The target is the ribonuclease P protein component from Synergistaceae.

Target sequence: MNFGFSSAVRLRHGWQFDLVFRTGRRETGELVRLLFVERPGSPTLVGVTVGKKTANAAKRTRGRRMMREAFRRLLPWMRDGVWIIASLRESALEKSSVDVYMDIARSLKRRGLMRQDWPGPDWNADKAGRKCA

Starting binder: MPKKFSAAEQRELERLMRENPEELLALLADDLDGARAFVAGFFESDDPETQRIIAKLKRRYGDGVEMFRDTYLDYPEQLDAFVSVVNWVR

Predicted complex (target, then binder):
Amino acid sequence: MNFGFSSAVRLRHGWQFDLVFRTGRRETGELVRLLFVERPGSPTLVGVTVGKKTANAAKRTRGRRMMREAFRRLLPWMRDGVWIIASLRESALEKSSVDVYMDIARSLKRRGLMRQDWPGPDWNADKAGRKCA
Amino acid sequence: MPKKFSAAEQRELERLMRENPEELLALLADDLDGARAFVAGFFESDDPETQRIIAKLKRRYGDGVEMFRDTYLDYPEQLDAFVSVVNWVR
């Protein structure tokens, strides 16, 4: 079941990945590395990754789920016009989905990528999060 | 990662990426396993020119070079973007 992390919010094209890697700014959290570029006038788009060398298949699947659950909760509160590639660090594979969410939230806040009316991180406030929990 | 290419084959694909990237992309078009294997092999290459490029990637991205590698292992269909960034960095 998709948890609100649809194809409409995903980076899809090579030139988008190219732009993010060539011009993006880094924000390295304790659990998740972010590379992002601001694209005014564009919707916010996200690509998530867990490298094949970092874990077995079950841990990679869990890692992707943790990141999707985090971005599903954060995307409604992010500013428009941000293209992000997010990479789960190996240290995060033993952490909870809440820990990953909080790490990403802190990084986005530090970079000014959250809307001004965002009330701050709250794992349980989002309807989608309650359905996925 | 599966090793689809011998070390010699991998070095030839790496040379092709530098000298005629359109031909590399055509060779690996619609071959996601091949694209993934090429990316994995690139980061384990013994070719001196490739090692110099990896050093430049590490200087530009620092710890983020793993992110660059992992992204294209997860998105091998975006090989053209991988090649573009590599050739831009060198």

All structures and outcomes here are computed predictions, untested by experiment.

Trial 1. What happens on swapping the binder's glycine 64 to proline in helix 5 and aspartate 80 to glutamate in helix 6?

Result: The predicted effect is strongly negative. The original residues only graze target Arg26 and Gly14, respectively, and the variant cannot be placed reliably. Proline may strain the backbone, but neither swap is tested alone.

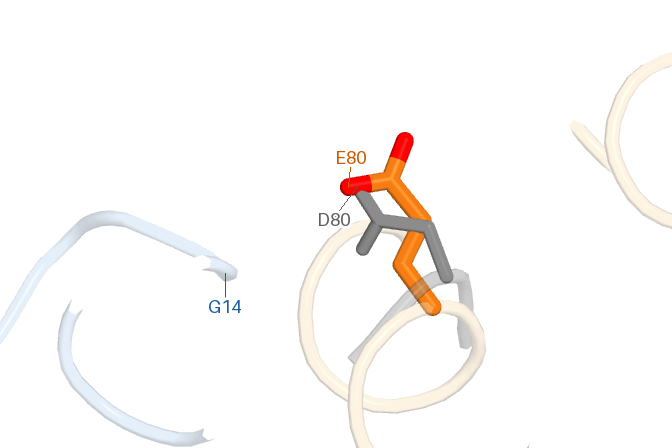
Aspartate 80 to glutamate, overlaid on the parent's pose near target Gly14, with the old side chain gray, the new one orange and the target blue. Here and below, any dashes link polar atoms that lie close in one sampled model; the description keeps to bonds found in a majority of the models.

Trial 2. What does swapping alanine 29 to arginine in a binder loop do?

Result: The ranking is about the same. Neither residue makes lasting contact with the target, and the swap is not kept.

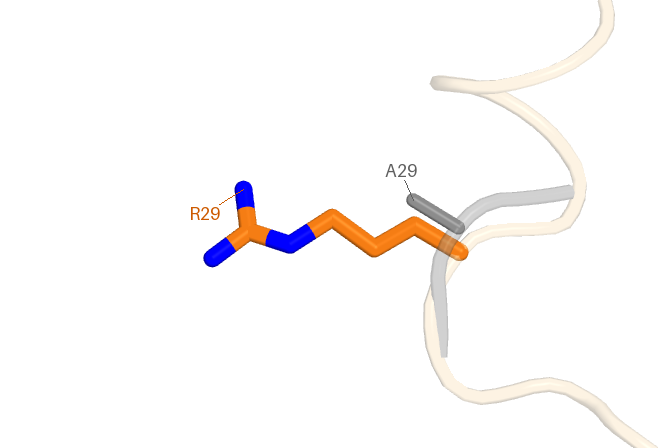
Alanine 29 to arginine, with no target residue nearby.

Trial 3. How about tyrosine 61 to phenylalanine in helix 4?

Result: This is a far better predicted binder and becomes the parent sequence. The ring still rests against target Phe21, while the hydrogen bond to that residue's backbone and a backbone hydrogen bond to target Arg26 disappear. These losses do not explain the gain.

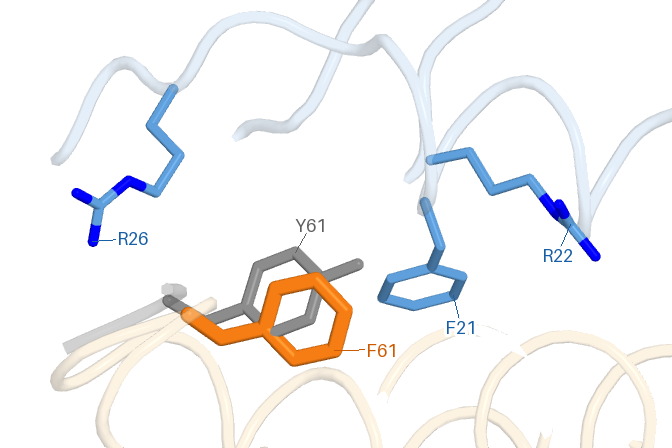
Tyrosine 61 to phenylalanine, beside target Phe21, Arg22 and Arg26.

Trial 4. What follows from glutamate 66 to leucine in helix 5?

Result: The swap is predicted to be harmful. Glutamate forms a salt bridge with target Arg33, whereas uncharged leucine finds no stable partner, suggesting that the charge pairing matters.

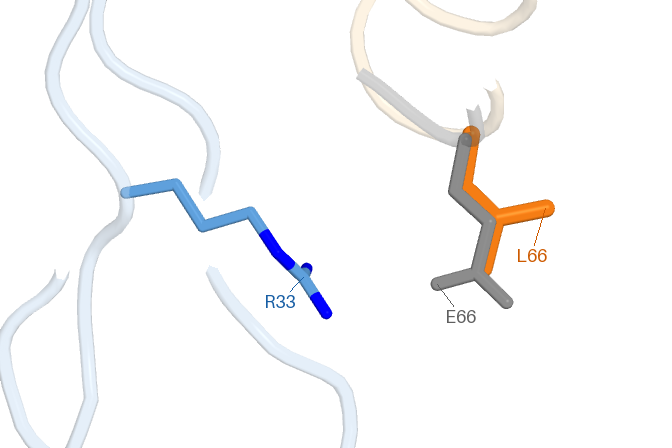
Glutamate 66 to leucine, near target Arg33.

Trial 5. How does the binder fare with methionine 67 to leucine in helix 5 and tyrosine 75 to histidine in the following loop?

Result: It ranks far worse. In the parent sequence, methionine lies against target strand residues Arg33, Leu35, Ile85, Ala86 and Ser87, while tyrosine touches target Phe17 and Val48 and hydrogen-bonds to the latter's backbone. The variant's placement is too uncertain to show what survives.

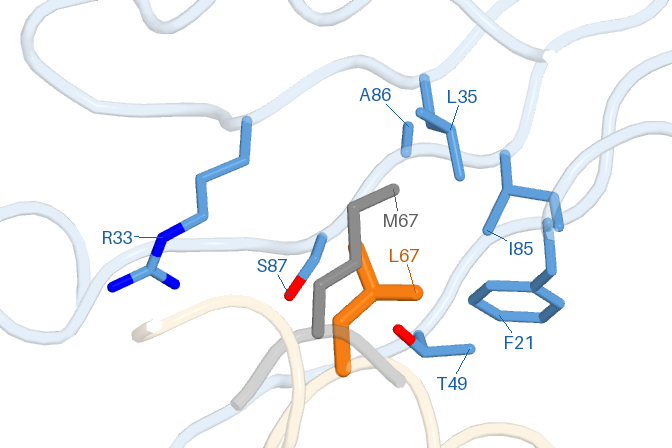
Methionine 67 to leucine, with target Arg33, Leu35 and Ile85.

Trial 6. What about glutamate 66 to proline?

Result: The predicted effect is strongly negative. The salt bridge to target Arg33 goes, and binder Tyr75 stops packing against target Val48. Proline lacks a backbone amide hydrogen and may also disturb helix 5.

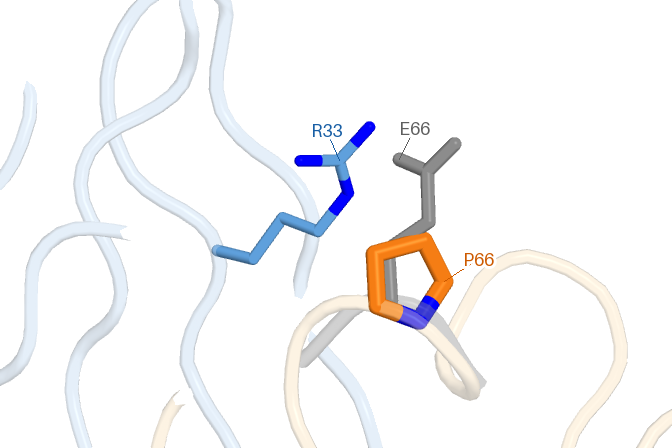
Glutamate 66 to proline, near target Arg33.

Trial 7. What comes of two loop swaps, tyrosine 75 to histidine and glutamine 78 to histidine?

Result: This is a poorer predicted binder. His78 preserves glutamine's contacts, including hydrogen bonds to the target backbone at Arg12 and Gly14. His75 keeps the hydrogen bond to target Val48 but not the packing there, and binder Met67 loses target Ala86. A looser fit may be responsible.

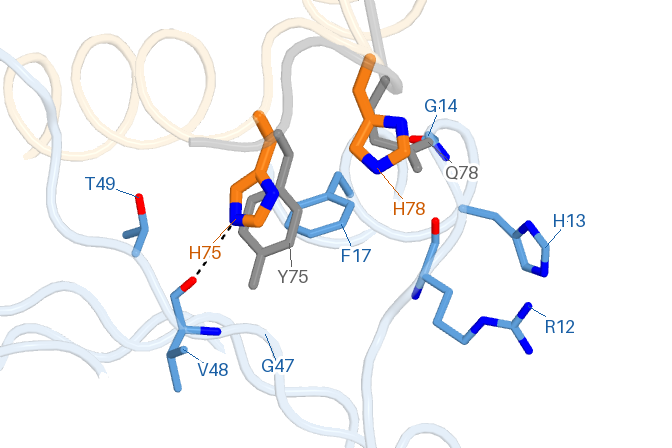
Tyrosine 75 and glutamine 78 each to histidine, near target Arg12, Gly14, Phe17 and Val48.

Trial 8. How does valine 85 to asparagine in helix 6 fare?

Result: It is predicted to be very harmful. Valine sits against target Asp18, and with asparagine no dependable binding arrangement emerges. A polar amide may suit this packed position poorly.

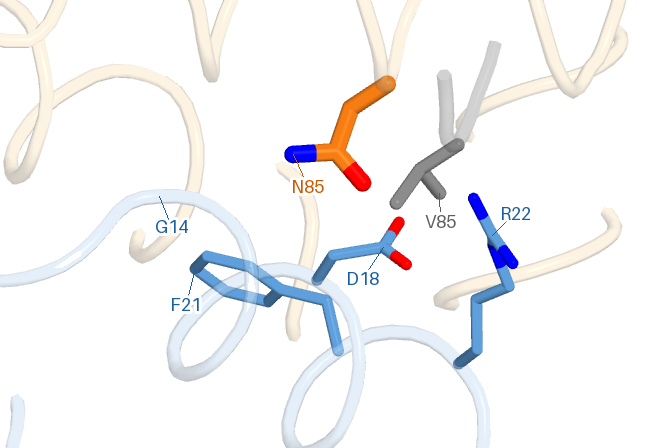
Valine 85 to asparagine, with target Asp18, Phe21 and Arg22.

Trial 9. What if aspartate 63 to threonine, in the loop before helix 5, accompanies tyrosine 75 to histidine?

Result: The pair ranks far worse. Threonine gives up a salt bridge to target Arg26 for glancing contacts, and histidine retains only the hydrogen bond to target Val48. Packing elsewhere on target Gly14, Asp18 and Lys52 also goes. Either swap could contribute.

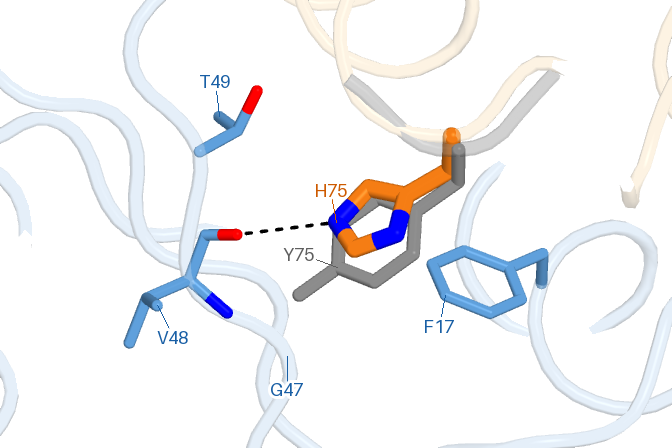
Tyrosine 75 to histidine, near target Phe17 and Val48.

Trial 10. What is the effect of alanine 81 to serine in helix 6?

Result: The swap is predicted to be harmless, with no clear gain. Serine adds hydrogen bonds to the target backbone at Gly14 and Asp18, perhaps offset by lost packing, both here on Asp18 and between binder Tyr75 and target Val48. The parent sequence stays.

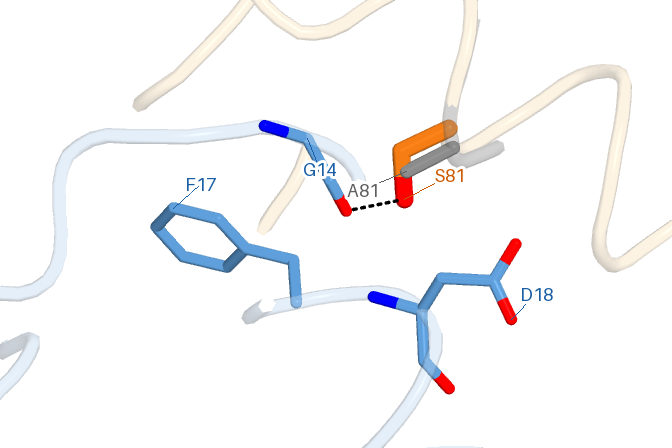
Alanine 81 to serine, beside target Gly14, Phe17 and Asp18.

Trial 11. What does methionine 67 to leucine do alone?

Result: The predicted effect is negative. Leucine gains target Phe21 and Leu34 but loses Ala86, and binder Tyr75 no longer packs against target Val48. Flexible, unbranched methionine may fit these strands more comfortably.

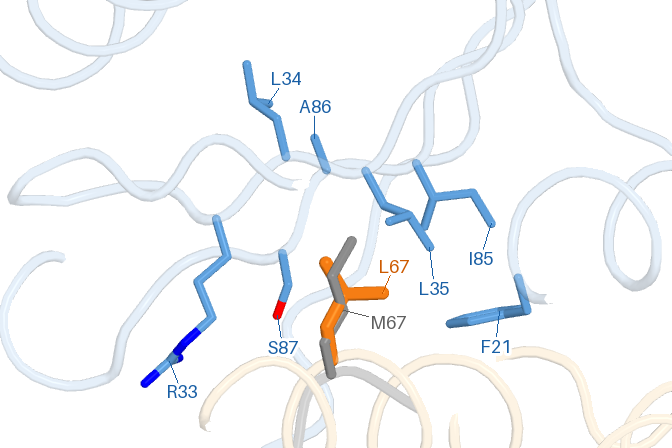
Methionine 67 to leucine, among target Phe21, Leu34, Leu35 and Ile85.

Trial 12. How do glycine 64 to phenylalanine and alanine 81 to serine fare together?

Result: The pair is predicted to be helpful, and both enter the parent sequence. Where glycine had no lasting contact, phenylalanine lies against target Arg26, Arg33 and Leu35. Serine again bonds to target Gly14 and Asp18. Since serine alone was neutral, the gain probably comes from the ring, which suits leucine and the long arginine side chains.

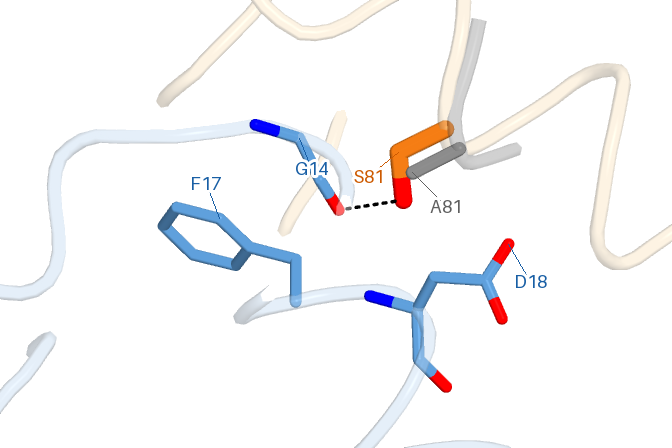
Alanine 81 to serine, with target Gly14, Phe17 and Asp18.

Trial 13. What about glutamate 66 to aspartate with serine 81 to glutamine?

Result: This is a much poorer predicted binder. Glutamate now pairs with target Lys52, a salt bridge that the shorter aspartate loses. Glutamine touches target Gly14 but lacks serine's hydrogen bonds, and binder Tyr75 loses its bond to target Val48. Side-chain length may matter at either site.

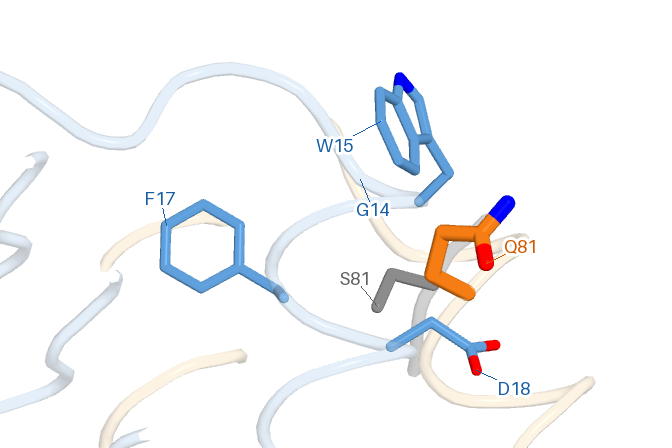
Serine 81 to glutamine, near target Gly14, Trp15 and Asp18.

Trial 14. What happens with aspartate 63 to glutamine and tyrosine 75 to glutamate?

Result: The variant ranks far worse. It has no trustworthy placement, but the swaps remove both an acid now paired with target Arg33 and a ring resting on target Phe17, and either could matter.

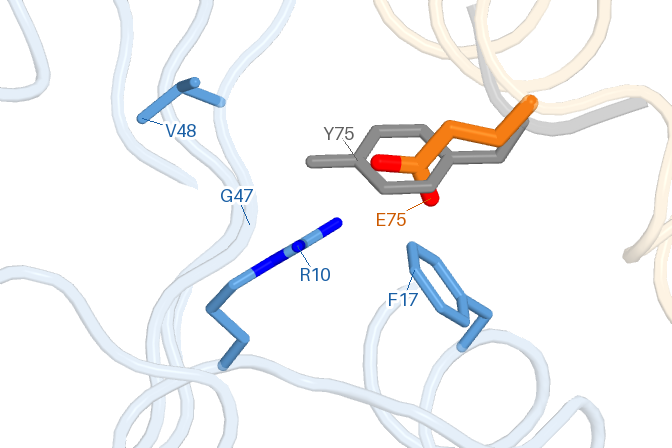
Tyrosine 75 to glutamate, overlaid on the parent's pose near target Phe17 and Val48.

Trial 15. What does returning phenylalanine 61 to tyrosine do?

Result: The predicted effect is neutral, and phenylalanine stays. Both rings touch target Phe21, and the hydroxyl restores the hydrogen bond to its backbone. Phenylalanine's earlier advantage therefore seems to depend on the surrounding sequence.

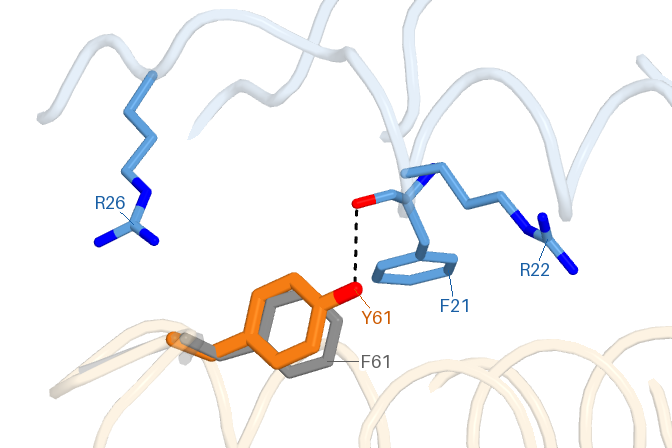
Phenylalanine 61 to tyrosine, beside target Phe21, Arg22 and Arg26.

Trial 16. How about methionine 67 to phenylalanine and aspartate 74 to glutamine, both in helix 5?

Result: Together they are predicted to be harmful. Phenylalanine keeps methionine's contacts and adds target Ala86. Glutamine bonds to the target backbone but loses aspartate's hydrogen bond to target Thr49 and salt bridges to target Arg60 and Arg64. The missing charge is a plausible cause, though not isolated.

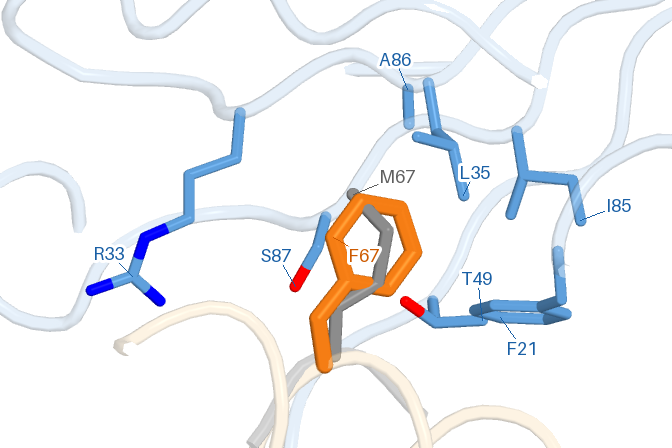
Methionine 67 to phenylalanine, among target Phe21, Leu35, Ile85 and Ala86.

Trial 17. What comes of threonine 71 to isoleucine in helix 5 with glutamine 78 to asparagine?

Result: The ranking hardly moves, and neither is kept. Isoleucine extends threonine's packing on target Phe17 and Phe21 to Thr49 and Ile85, while asparagine preserves the bonds to target Arg12 and Gly14. Binder Asp74 and Tyr75 lose hydrogen bonds to the target backbone, perhaps cancelling any gain.

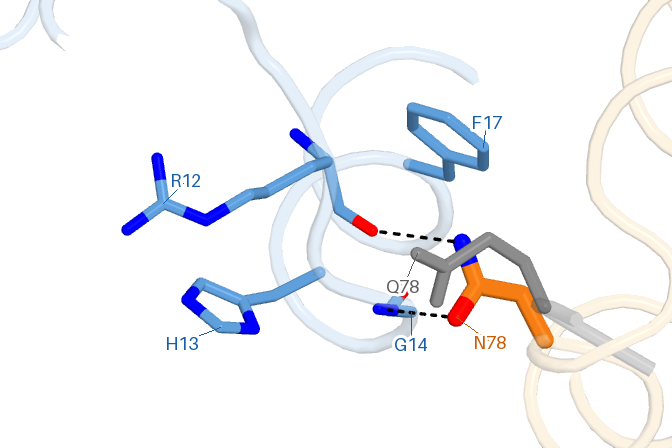
Glutamine 78 to asparagine, near target Arg12, His13, Gly14 and Phe17.

Trial 18. What does serine 84 to asparagine in helix 6 do?

Result: It is predicted to be harmless but no improvement, so serine stays. Serine hydrogen-bonds to target Asp18 and Arg22, whereas asparagine only brushes Asp18, suggesting those bonds contribute little.

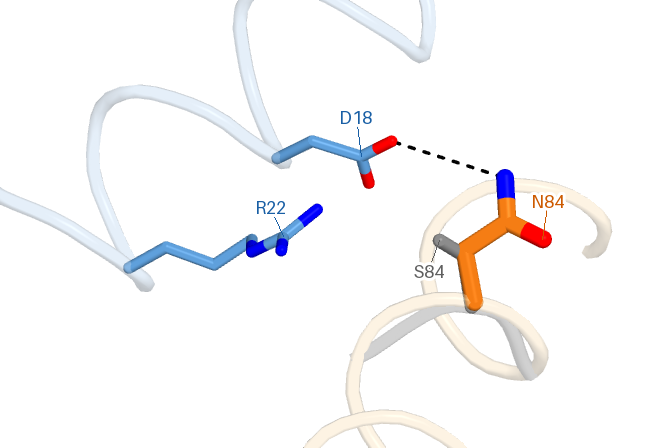
Serine 84 to asparagine, beside target Asp18 and Arg22.

Trial 19. What follows from leucine 73 to arginine in helix 5 and tyrosine 75 to asparagine?

Result: The predicted effect is strongly negative. Binder position 73 has no stable contact either way, while asparagine loses tyrosine's hold on target Phe17 and Val48. The binder shifts, and its Met67 leaves target Arg33 and Leu34. The lost ring may be the cause, although added positive charge could also contribute.

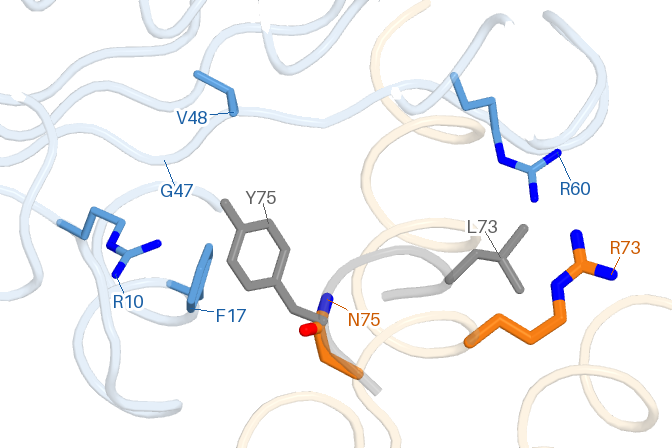
Tyrosine 75 to asparagine and leucine 73 to arginine, with target Phe17, Val48 and Arg60.

The best design comes from trial 12. It carries Phe61, Phe64 and Ser81, has a confidently modelled interface and is a far better predicted binder than the start.

Final binder: MPKKFSAAEQRELERLMRENPEELLALLADDLDGARAFVAGFFESDDPETQRIIAKLKRRFGDFVEMFRDTYLDYPEQLDSFVSVVNWVR

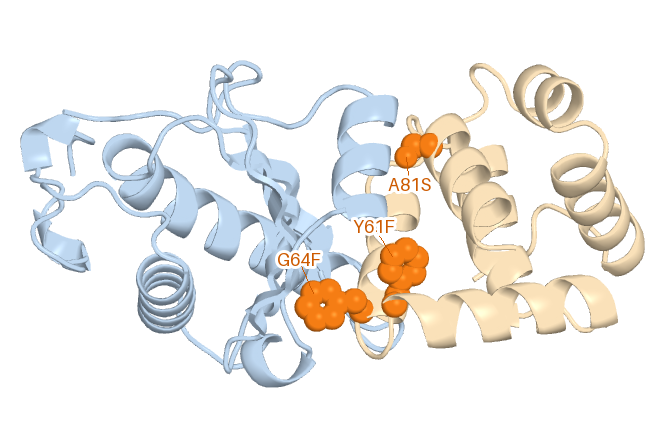
The final complex, with the target pale blue, the binder pale orange and the changed side chains as orange spheres.

The predictions favor a binder that covers the target's Phe17, Phe21 and neighboring strands with largely nonpolar side chains. On the binder, that means rings at 61 and 64, methionine rather than leucine at 67, and valine rather than asparagine at 85. Tyr75 appears valuable for combining packing with a hydrogen bond to the target backbone: every variant replacing it ranks worse, though each carries another swap.

Around this core, the predictions favor acids facing the target's arginines and lysine, most clearly binder Glu66 and probably Asp63 and Asp74. Binder position 78 suits an amide that bonds to the target backbone, 81 suits small alanine or serine, and 84 tolerates asparagine. They argue against proline in helix 5, against removing those acids, and against assuming that extra contacts alone make a better design.